Biochemist: A tryptophan on one of the target's helices lies against framework and CDR residues of this nanobody. The target is a plasmid stabilization system protein from Planctomycetota, possibly just one domain of it.

The target sequence: MLVELRPEASDDLVSAAEYFNDKSLGWGDHFLESIESDLLDLEREAGIHALHHGMPCKFASVFPFAIYYRIETSVAMVYAILSCRMDPGVHMTILKDRG

The starting nanobody: QVQLVESGGGSVQAGGSLRLSCAASGVTSIILVMGWFRQAPGKQREFVAAISWRVDITYYADSVKGRFTITRDNAKNTMYLQMDSLKPEDTAVYYCNAIFDGRSPDFSFYWGQGTQVTVSS

Backbone model:
Amino acid sequence: MLVELRPEASDDLVSAAEYFNDKSLGWGDHFLESIESDLLDLEREAGIHALHHGMPCKFASVFPFAIYYRIETSVAMVYAILSCRMDPGVHMTILKDRG
Amino acid sequence: QVQLVESGGGSVQAGGSLRLSCAASGVTSIILVMGWFRQAPGKQREFVAAISWRVDITYYADSVKGRFTITRDNAKNTMYLQMDSLKPEDTAVYYCNAIFDGRSPDFSFYWGQGTQVTVSS
Repeated sequence: MLVELRPEASDDLVSAAEYFNDKSLGWGDHFLESIESDLLDLEREAGIHALHHGMPCKFASVFPFAIYYRIETSVAMVYAILSCRMDPGVHMTILKDRG
Repeated sequence: QVQLVESGGGSVQAGGSLRLSCAASGVTSIILVMGWFRQAPGKQREFVAAISWRVDITYYADSVKGRFTITRDNAKNTMYLQMDSLKPEDTAVYYCNAIFDGRSPDFSFYWGQGTQVTVSS
């Protein structure tokens, strides 16, 4: 199944990579490669994940991030990629605003 | 408090090998990722390699890929960098850095003191 990111989810990745690079340049690239591997796995796994805050959610393998998506037509549309270290209320607010 | 201590640095001729170690002590939270960075005189610190602490995922900078191998021993809270086919361009201070599961919403980052690697031609 094709996986696509909403612009807001792409911004989530950029913001997280910038955060990690601000701590030590190079951590952002590692983060991005790890998440890209998780998104590639989602092409095979879309539809099997439990709901979190009303949306299917894949947890990333290396970094504690939640990948929220919906199946729209024949595409797994990613709405958000958020740190699991945020308060759960923050995740709910973000997801409500996006979709 | 978390302390990261590098060891294993030294001088070798080009084509030689060295093995670096980074041991973490005072660990009170979960290690997520550990990595190696290096800084040559007059240059910016650059990323070398990283290893995930719970899954078998590694990442290498292009300049060291195929020559360096990062490994870990979770029981000892220690990571290693095996450096083979060393080149004069690898001469730098090598730093250990670790990402810990920190207080929400942040992660904690710790640096070691560094260990010198010198490769002569």

How should I read the comparisons?

Structural biologist: Both the structures and the binding outcomes drawn from them are computed, with nothing measured. Numbering runs sequentially along each chain, without an antibody scheme, which makes that tryptophan Trp27. Each variant is built on the current lead and replaces it only by coming out ahead.

Biochemist: Then take S52T, in the nanobody's CDR2. What happens?

Structural biologist: Ser52 rests against the target's Val62. With threonine, predicted affinity falls sharply, and the model cannot place the nanobody reliably. Threonine keeps the hydroxyl and adds a methyl, so I suspect there is little room here.

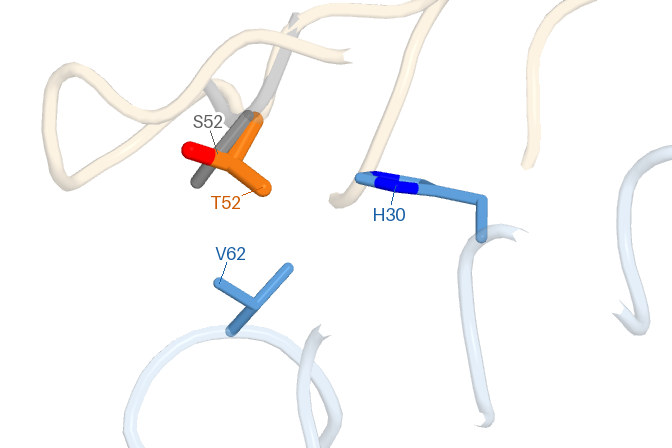
S52T laid onto the earlier pose near target His30 and Val62, with the old side chain gray, the new one orange and target residues blue. Here and below, any dashes link polar atoms that lie close in one sampled model; the discussion ignores those that don't recur across predictions.

Biochemist: What about S52V, I57Y and N97I together?

Structural biologist: Ser52 and Ile57 both touch target Val62, while Asn97 in CDR3 lies against Trp27 and hydrogen-bonds to it. This variant comes out far behind in the prediction, with no dependable pose. Valine may crowd position 52, and isoleucine's side chain cannot hydrogen-bond, but no single mutation can be blamed.

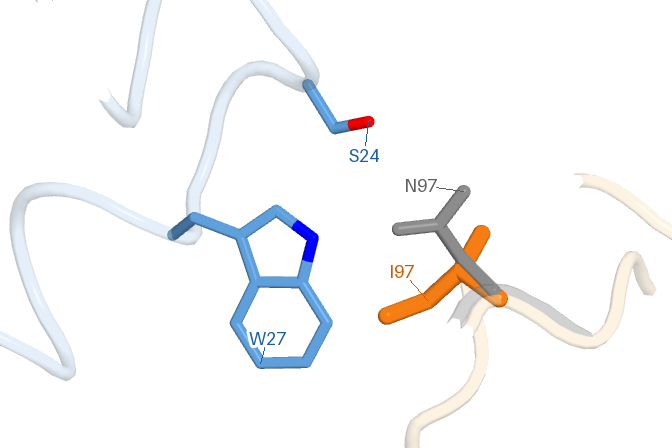
N97I, with the variant laid onto the earlier pose, beside target Ser24 and Trp27.

Biochemist: How does F109I fare, in CDR3?

Structural biologist: Phe109 sits among the target's Tyr19, Phe20, Lys23 and Trp27. The variant is less likely to bind, by the model. Its placement is uncertain, but a flat ring plausibly suits those largely aromatic neighbours better than a smaller, branched chain.

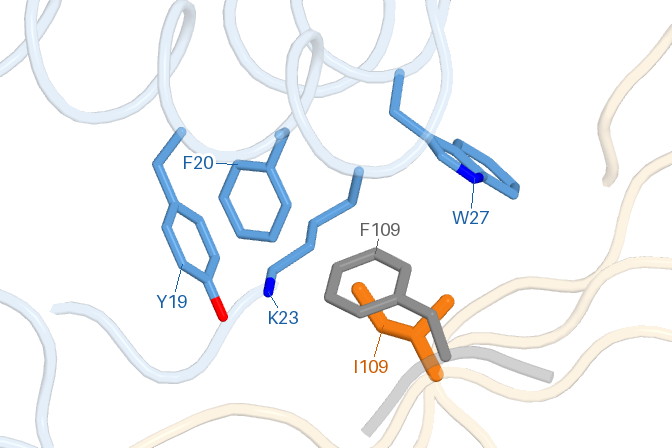
F109I among target Tyr19, Phe20, Lys23 and Trp27.

Biochemist: And the nearby phenylalanine, with F107V?

Structural biologist: Phe107 contacts target Tyr19, Phe20, Pro64, Phe65 and Arg85, and its backbone hydrogen-bonds to Tyr19. Predicted affinity falls. No trustworthy pose emerges, though valine is probably too short to span that mostly hydrophobic patch.

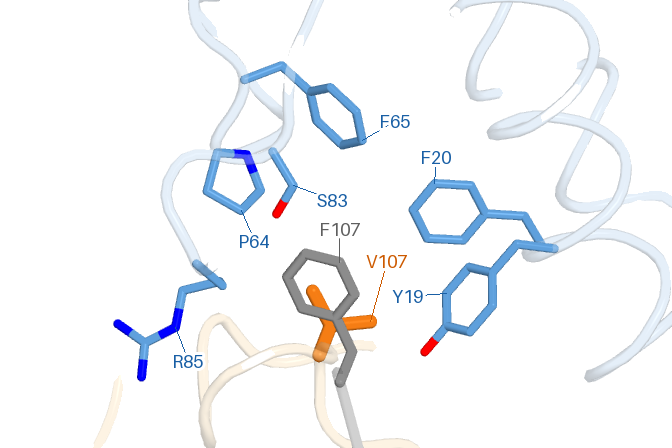
F107V with target Tyr19, Phe20, Pro64, Phe65, Ser83 and Arg85.

Biochemist: What does V33A do in CDR1?

Structural biologist: Val33 leans on the target's Trp27 and Phe63. Alanine comes out ahead in the prediction, making this the current lead. Ala33 keeps only the Trp27 contact, while in CDR2, Val55 now reaches target Val62 and Ile57 reaches target Ser34. A smaller residue may let the neighbouring loop settle closer.

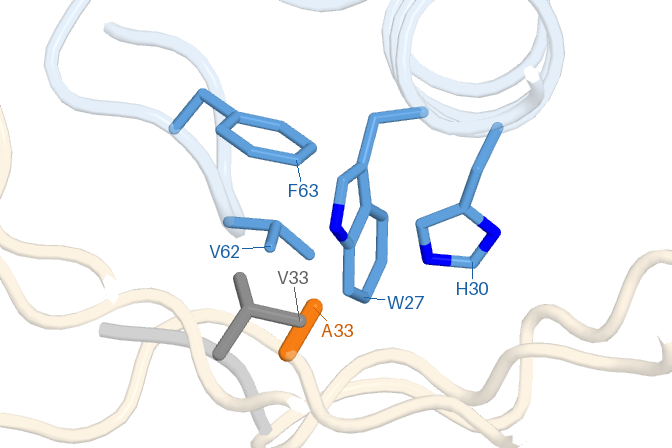
V33A beside target Trp27, His30, Val62 and Phe63.

Biochemist: With Ala33 in place, what about L32S?

Structural biologist: Leu32 covers target Phe63 and Pro64 in the current lead. Predicted affinity falls steeply. Serine only grazes Val62 and Pro64, and the losses spread: the nanobody's Val55 leaves Val62, its Asn97 stops packing against Trp27, and its Asp101 loses a salt bridge to Arg85. A hydrophobic side chain at 32 seems to steady the wider interface.

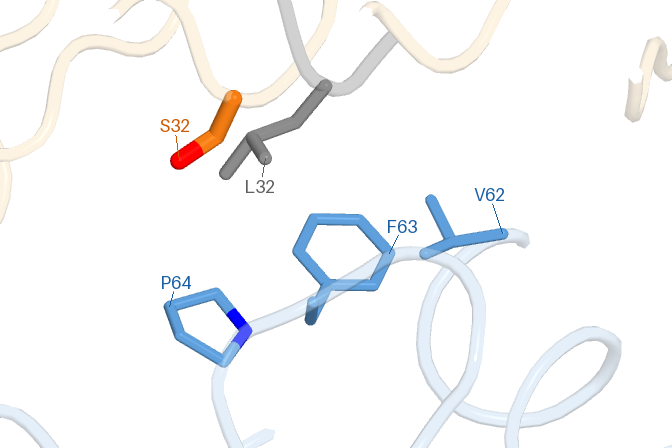
L32S near target Val62, Phe63 and Pro64.

Biochemist: Back in CDR2, how does S52L compare?

Structural biologist: Ser52 now hydrogen-bonds to target His30 as well as touching Val62. By the model, the leucine variant is far less likely to bind, and it finds no convincing pose. Either the added bulk or the missing hydroxyl could matter, although bulk would also explain the threonine result.

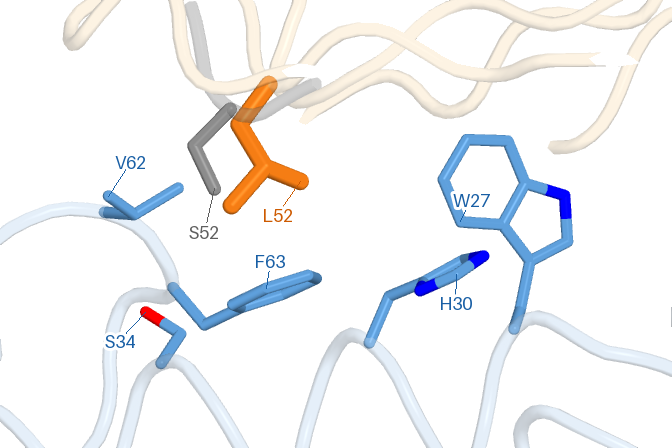
S52L with target Trp27, His30, Ser34, Val62 and Phe63.

Biochemist: What does F109I do on the Ala33 background?

Structural biologist: Phe109 still nestles against target Tyr19, Phe20, Lys23 and Trp27. The variant comes out far behind in the prediction. Isoleucine retains Lys23 but loses all its aromatic partners, which supports the idea that the ring's reach and shape matter.

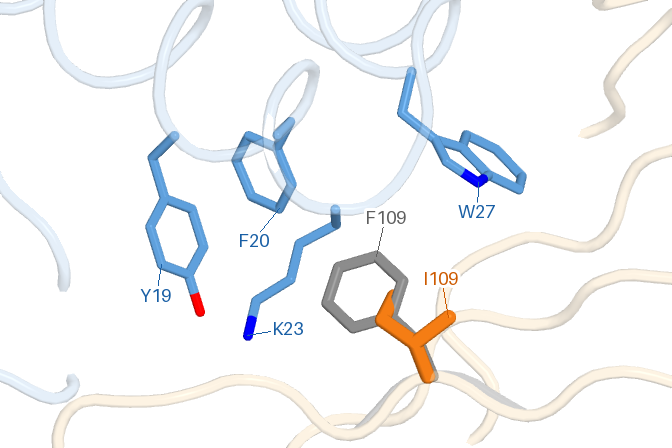
F109I beside target Tyr19, Phe20, Lys23 and Trp27.

Biochemist: And S52A?

Structural biologist: Serine has its hydrogen bond to target His30 and its contact with Val62. Predicted affinity is essentially unchanged, so the current lead keeps serine. Alanine still touches Val62; the nanobody's Ala33 and Ile99 pick up Phe63, while its Val55 loses Val62. The hydrogen bond looks dispensable, and small size best explains the substitutions here.

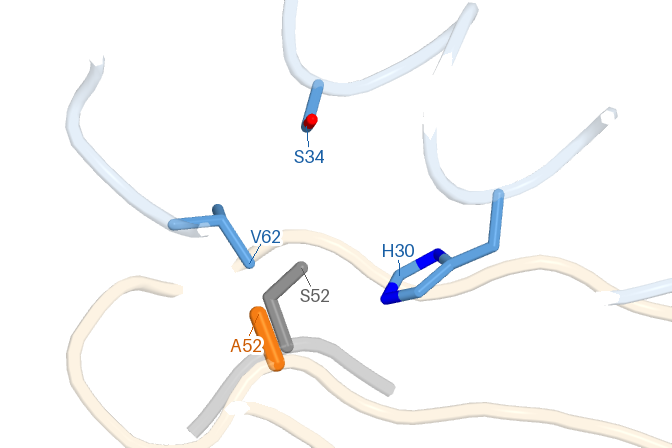
S52A near target His30, Ser34 and Val62.

Biochemist: What comes of S104I, in CDR3?

Structural biologist: Ser104 hydrogen-bonds to the backbone of target Arg85. With isoleucine, predicted affinity falls. The new side chain makes no lasting contact with the target, so it apparently gives up a polar interaction and gets no packing in return.

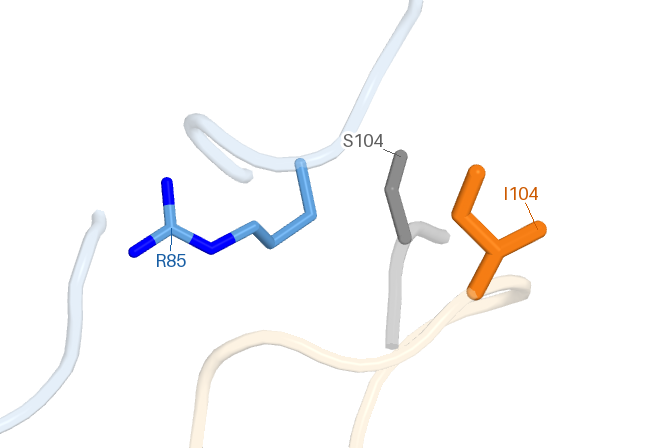
S104I beside target Arg85.

Biochemist: How about F107I?

Structural biologist: In the current lead, Phe107 lies against target Tyr19, Phe20, Pro64 and Phe65, with its backbone bonded to Tyr19. Isoleucine comes out behind in the prediction. It holds only Phe20 and Pro64, and the hydrogen bond goes. As with valine, being hydrophobic seems insufficient without the ring's shape.

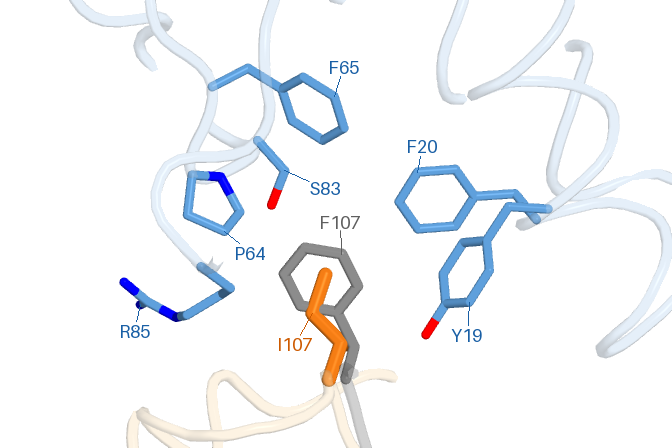
F107I among target Tyr19, Phe20, Pro64, Phe65, Ser83 and Arg85.

Biochemist: What happens with Y59N, in CDR2?

Structural biologist: Tyr59 rests on target Asp29 and His30 and hydrogen-bonds to Asp29. Predicted affinity rises, and Asn59 joins Ala33 in the current lead. Asparagine hydrogen-bonds to the target's His30 and Glu33 instead. A compact amide that can both donate and accept probably suits this polar helix face better than a large ring.

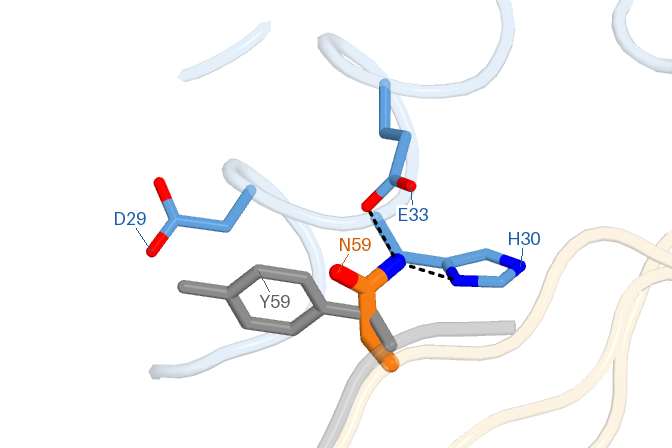
Y59N with target Asp29, His30 and Glu33.

Biochemist: And the combination of L32I, S104T and D106E?

Structural biologist: At this point Leu32 touches target Pro64, Ser104 just brushes Arg85, and Asp106 lies against Tyr19. The variant is more likely to bind, by the model, and all three mutations enter the current lead. Ile32 meets the target's Val62 and Phe63, and Thr104 still only brushes Arg85. Glu106 keeps the Tyr19 contact, adding a hydrogen bond to it and a salt bridge to target Lys23. Glutamate's longer reach may help, though this variant alone cannot divide the credit. The gain comes despite the nanobody's Arg103 approaching Arg85, which is also positive.

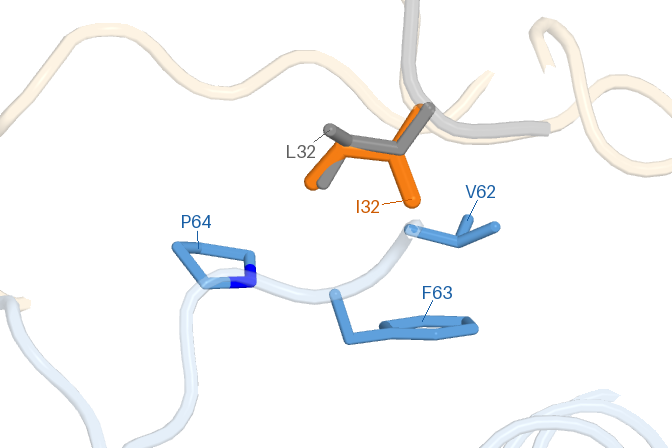
L32I beside target Val62, Phe63 and Pro64.

Biochemist: From there, what do I57L, E106K and F107Y do?

Structural biologist: Ile57 touches target Ser34, Glu106 engages Tyr19 and Lys23, and Phe107 sits against Tyr19, Phe20, Pro64 and Phe65. Predicted affinity falls a long way. Leu57 adds the target's His30 and Glu33, but Lys106 loses the salt bridge and merely skims Tyr19 and Arg85. Tyr107 gains Arg85 and a hydrogen bond to target Ser83, while giving up Phe65 and the backbone bond to Tyr19. The nanobody's Phe109 also leaves Trp27. Reversing the charge near Lys23 is a plausible cause, but it is not isolated.

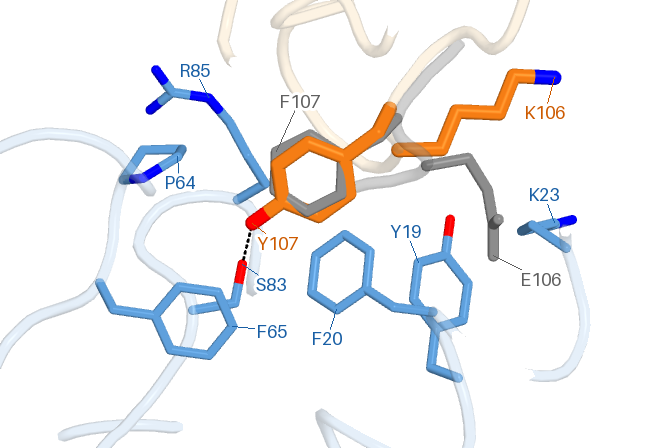
F107Y and E106K with target Tyr19, Phe20, Lys23, Pro64, Phe65, Ser83 and Arg85.

Biochemist: What about A33L with I57V and E106D?

Structural biologist: Ala33 contacts target Trp27, Ile57 contacts Ser34, and Glu106 bonds to Tyr19 and Lys23. In the prediction, this set comes out far behind. Leu33 reaches the target's Val62 and Phe63 as well as Trp27, Val57 shifts to Val62, and Asp106 is left with a backbone hydrogen bond to Arg85. The nanobody's Asn59, Asn97 and Asp101 gain contacts, but its Ser52 loses His30 and Val62, and its Ile32 loses Phe63. Leucine may wedge its neighbours away, which would fit the advantage of alanine over valine, though the other mutations may contribute.

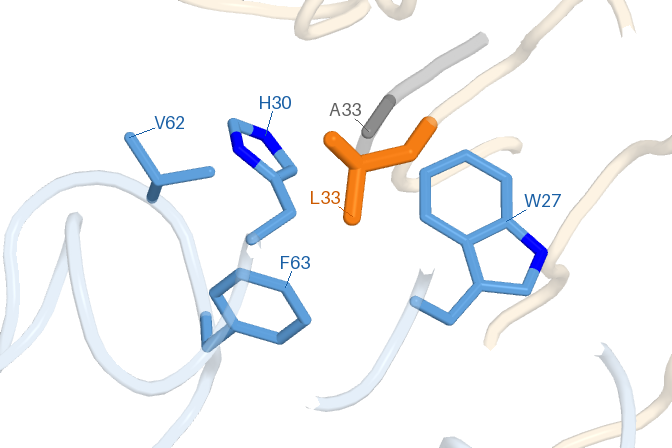
A33L near target Trp27, His30, Val62 and Phe63.

Biochemist: And E106D by itself?

Structural biologist: Glu106 lies against target Tyr19, hydrogen-bonds to it and pairs with Lys23. Aspartate makes the nanobody less likely to bind, by the model. The Tyr19 interactions survive, but the salt bridge goes, and having the nanobody's Arg103 move away from Arg85 does not compensate. Since the charge is the same, glutamate's extra methylene probably matters for reaching Lys23.

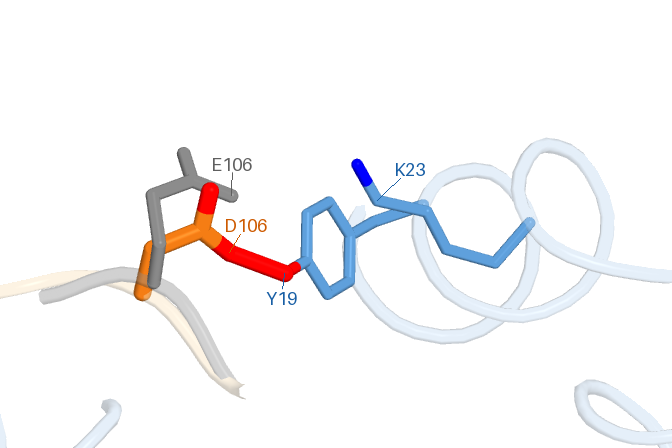
E106D beside target Tyr19 and Lys23.

Biochemist: How does D101S turn out?

Structural biologist: Asp101, in CDR3, forms a salt bridge with target Arg85. Predicted affinity falls. Ser101 and Arg103 make backbone hydrogen bonds to Arg85, Thr104 settles against it, and the positive charges separate. However, Glu106 loses its hydrogen bond to target Tyr19, and Phe109 loses Trp27. The charge pair may hold CDR3 in a position that the replacement contacts cannot maintain.

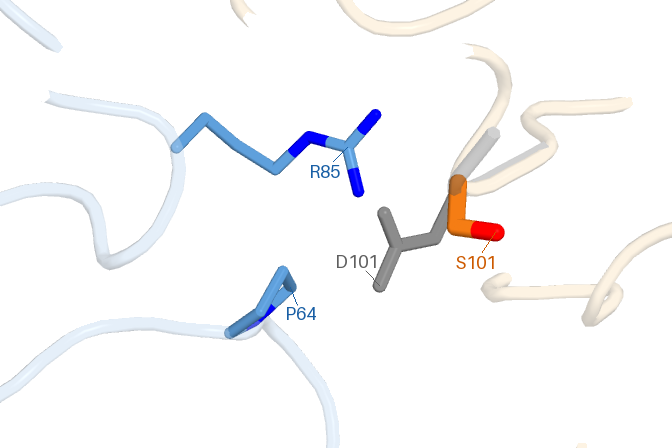
D101S near target Pro64 and Arg85.

Biochemist: What does V55Y do?

Structural biologist: Val55 touches target Val62. The variant comes out about level in the prediction, so valine stays. Tyrosine lies against the target's Ser61 instead, apparently exchanging one modest contact for another.

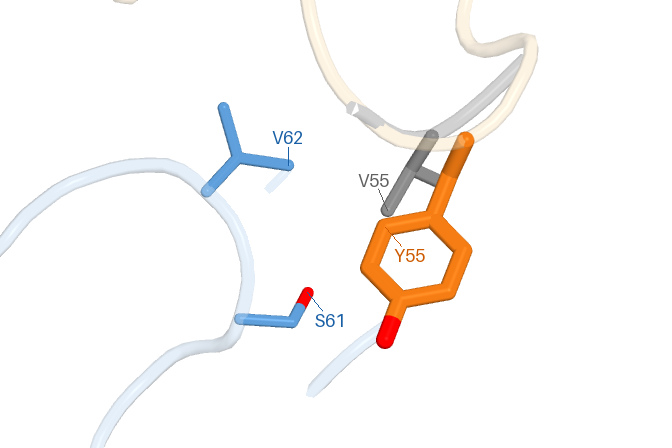
V55Y with target Ser61 and Val62.

Biochemist: And A50N, also in CDR2?

Structural biologist: Ala50 sits against the target's Trp27 and His30. Predicted affinity falls sharply. Asparagine keeps both contacts and adds a hydrogen bond to His30, which the nanobody's Ile57 now touches too, so the contacts do not explain the result. Burying a larger, polar group in a tight space is one possible cost.

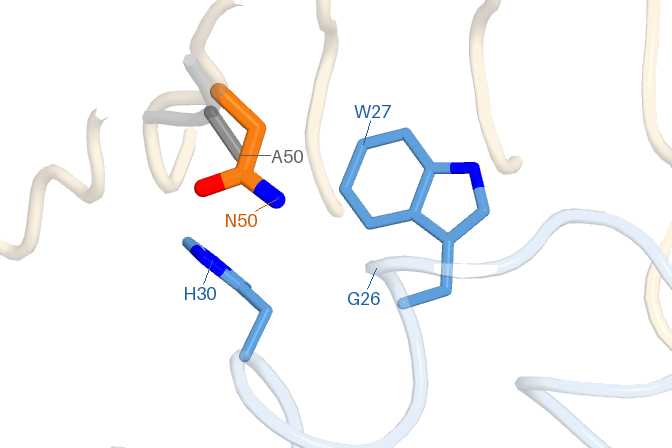
A50N beside target Gly26, Trp27 and His30.

Biochemist: Which design is best overall?

Structural biologist: The one carrying L32I, V33A, Y59N, S104T and D106E. It comes out far ahead of the starting nanobody in the prediction, and its interface is modelled with confidence.

Its sequence: QVQLVESGGGSVQAGGSLRLSCAASGVTSIIIAMGWFRQAPGKQREFVAAISWRVDITNYADSVKGRFTITRDNAKNTMYLQMDSLKPEDTAVYYCNAIFDGRTPEFSFYWGQGTQVTVSS

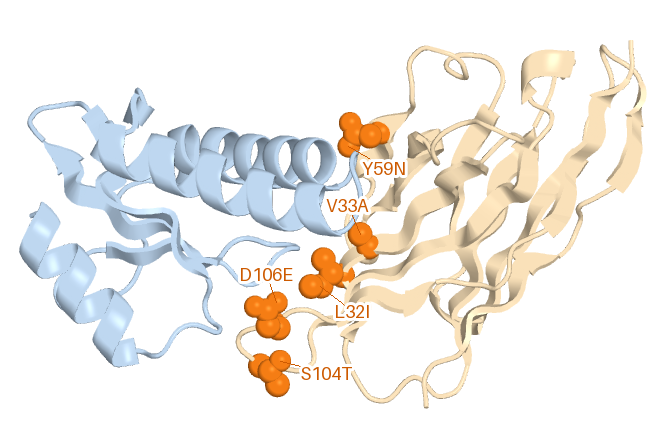
The whole final complex, with the target pale blue, the nanobody pale orange and the side chains that differ from the start as orange spheres.

Biochemist: So what does this target want from a binder?

Structural biologist: The predictions favor phenylalanines at binder positions 107 and 109, against the hydrophobic surface around target Tyr19, Phe20 and Trp27. The binder's Phe37, Asn97 and Ile99 also meet Trp27, although none is tested alone. Nearby, acidic side chains are favored opposite the target's positive ones: aspartate at 101 for Arg85, and glutamate at 106, long enough to reach Lys23.

In CDR1 and CDR2, the model prefers small residues facing target Trp27, His30 and Val62, with alanine at 33 and 50, and serine or alanine at 52. It also favors a hydrophobic residue at 32, and asparagine at 59 to bond with the target's His30 and Glu33. Position 55 accepts either valine or tyrosine.

The changes to avoid, by these predictions, are added bulk at 33, 50 or 52, branched aliphatic residues at 107 or 109, serine at 32, isoleucine at 104, and the loss of either salt bridge.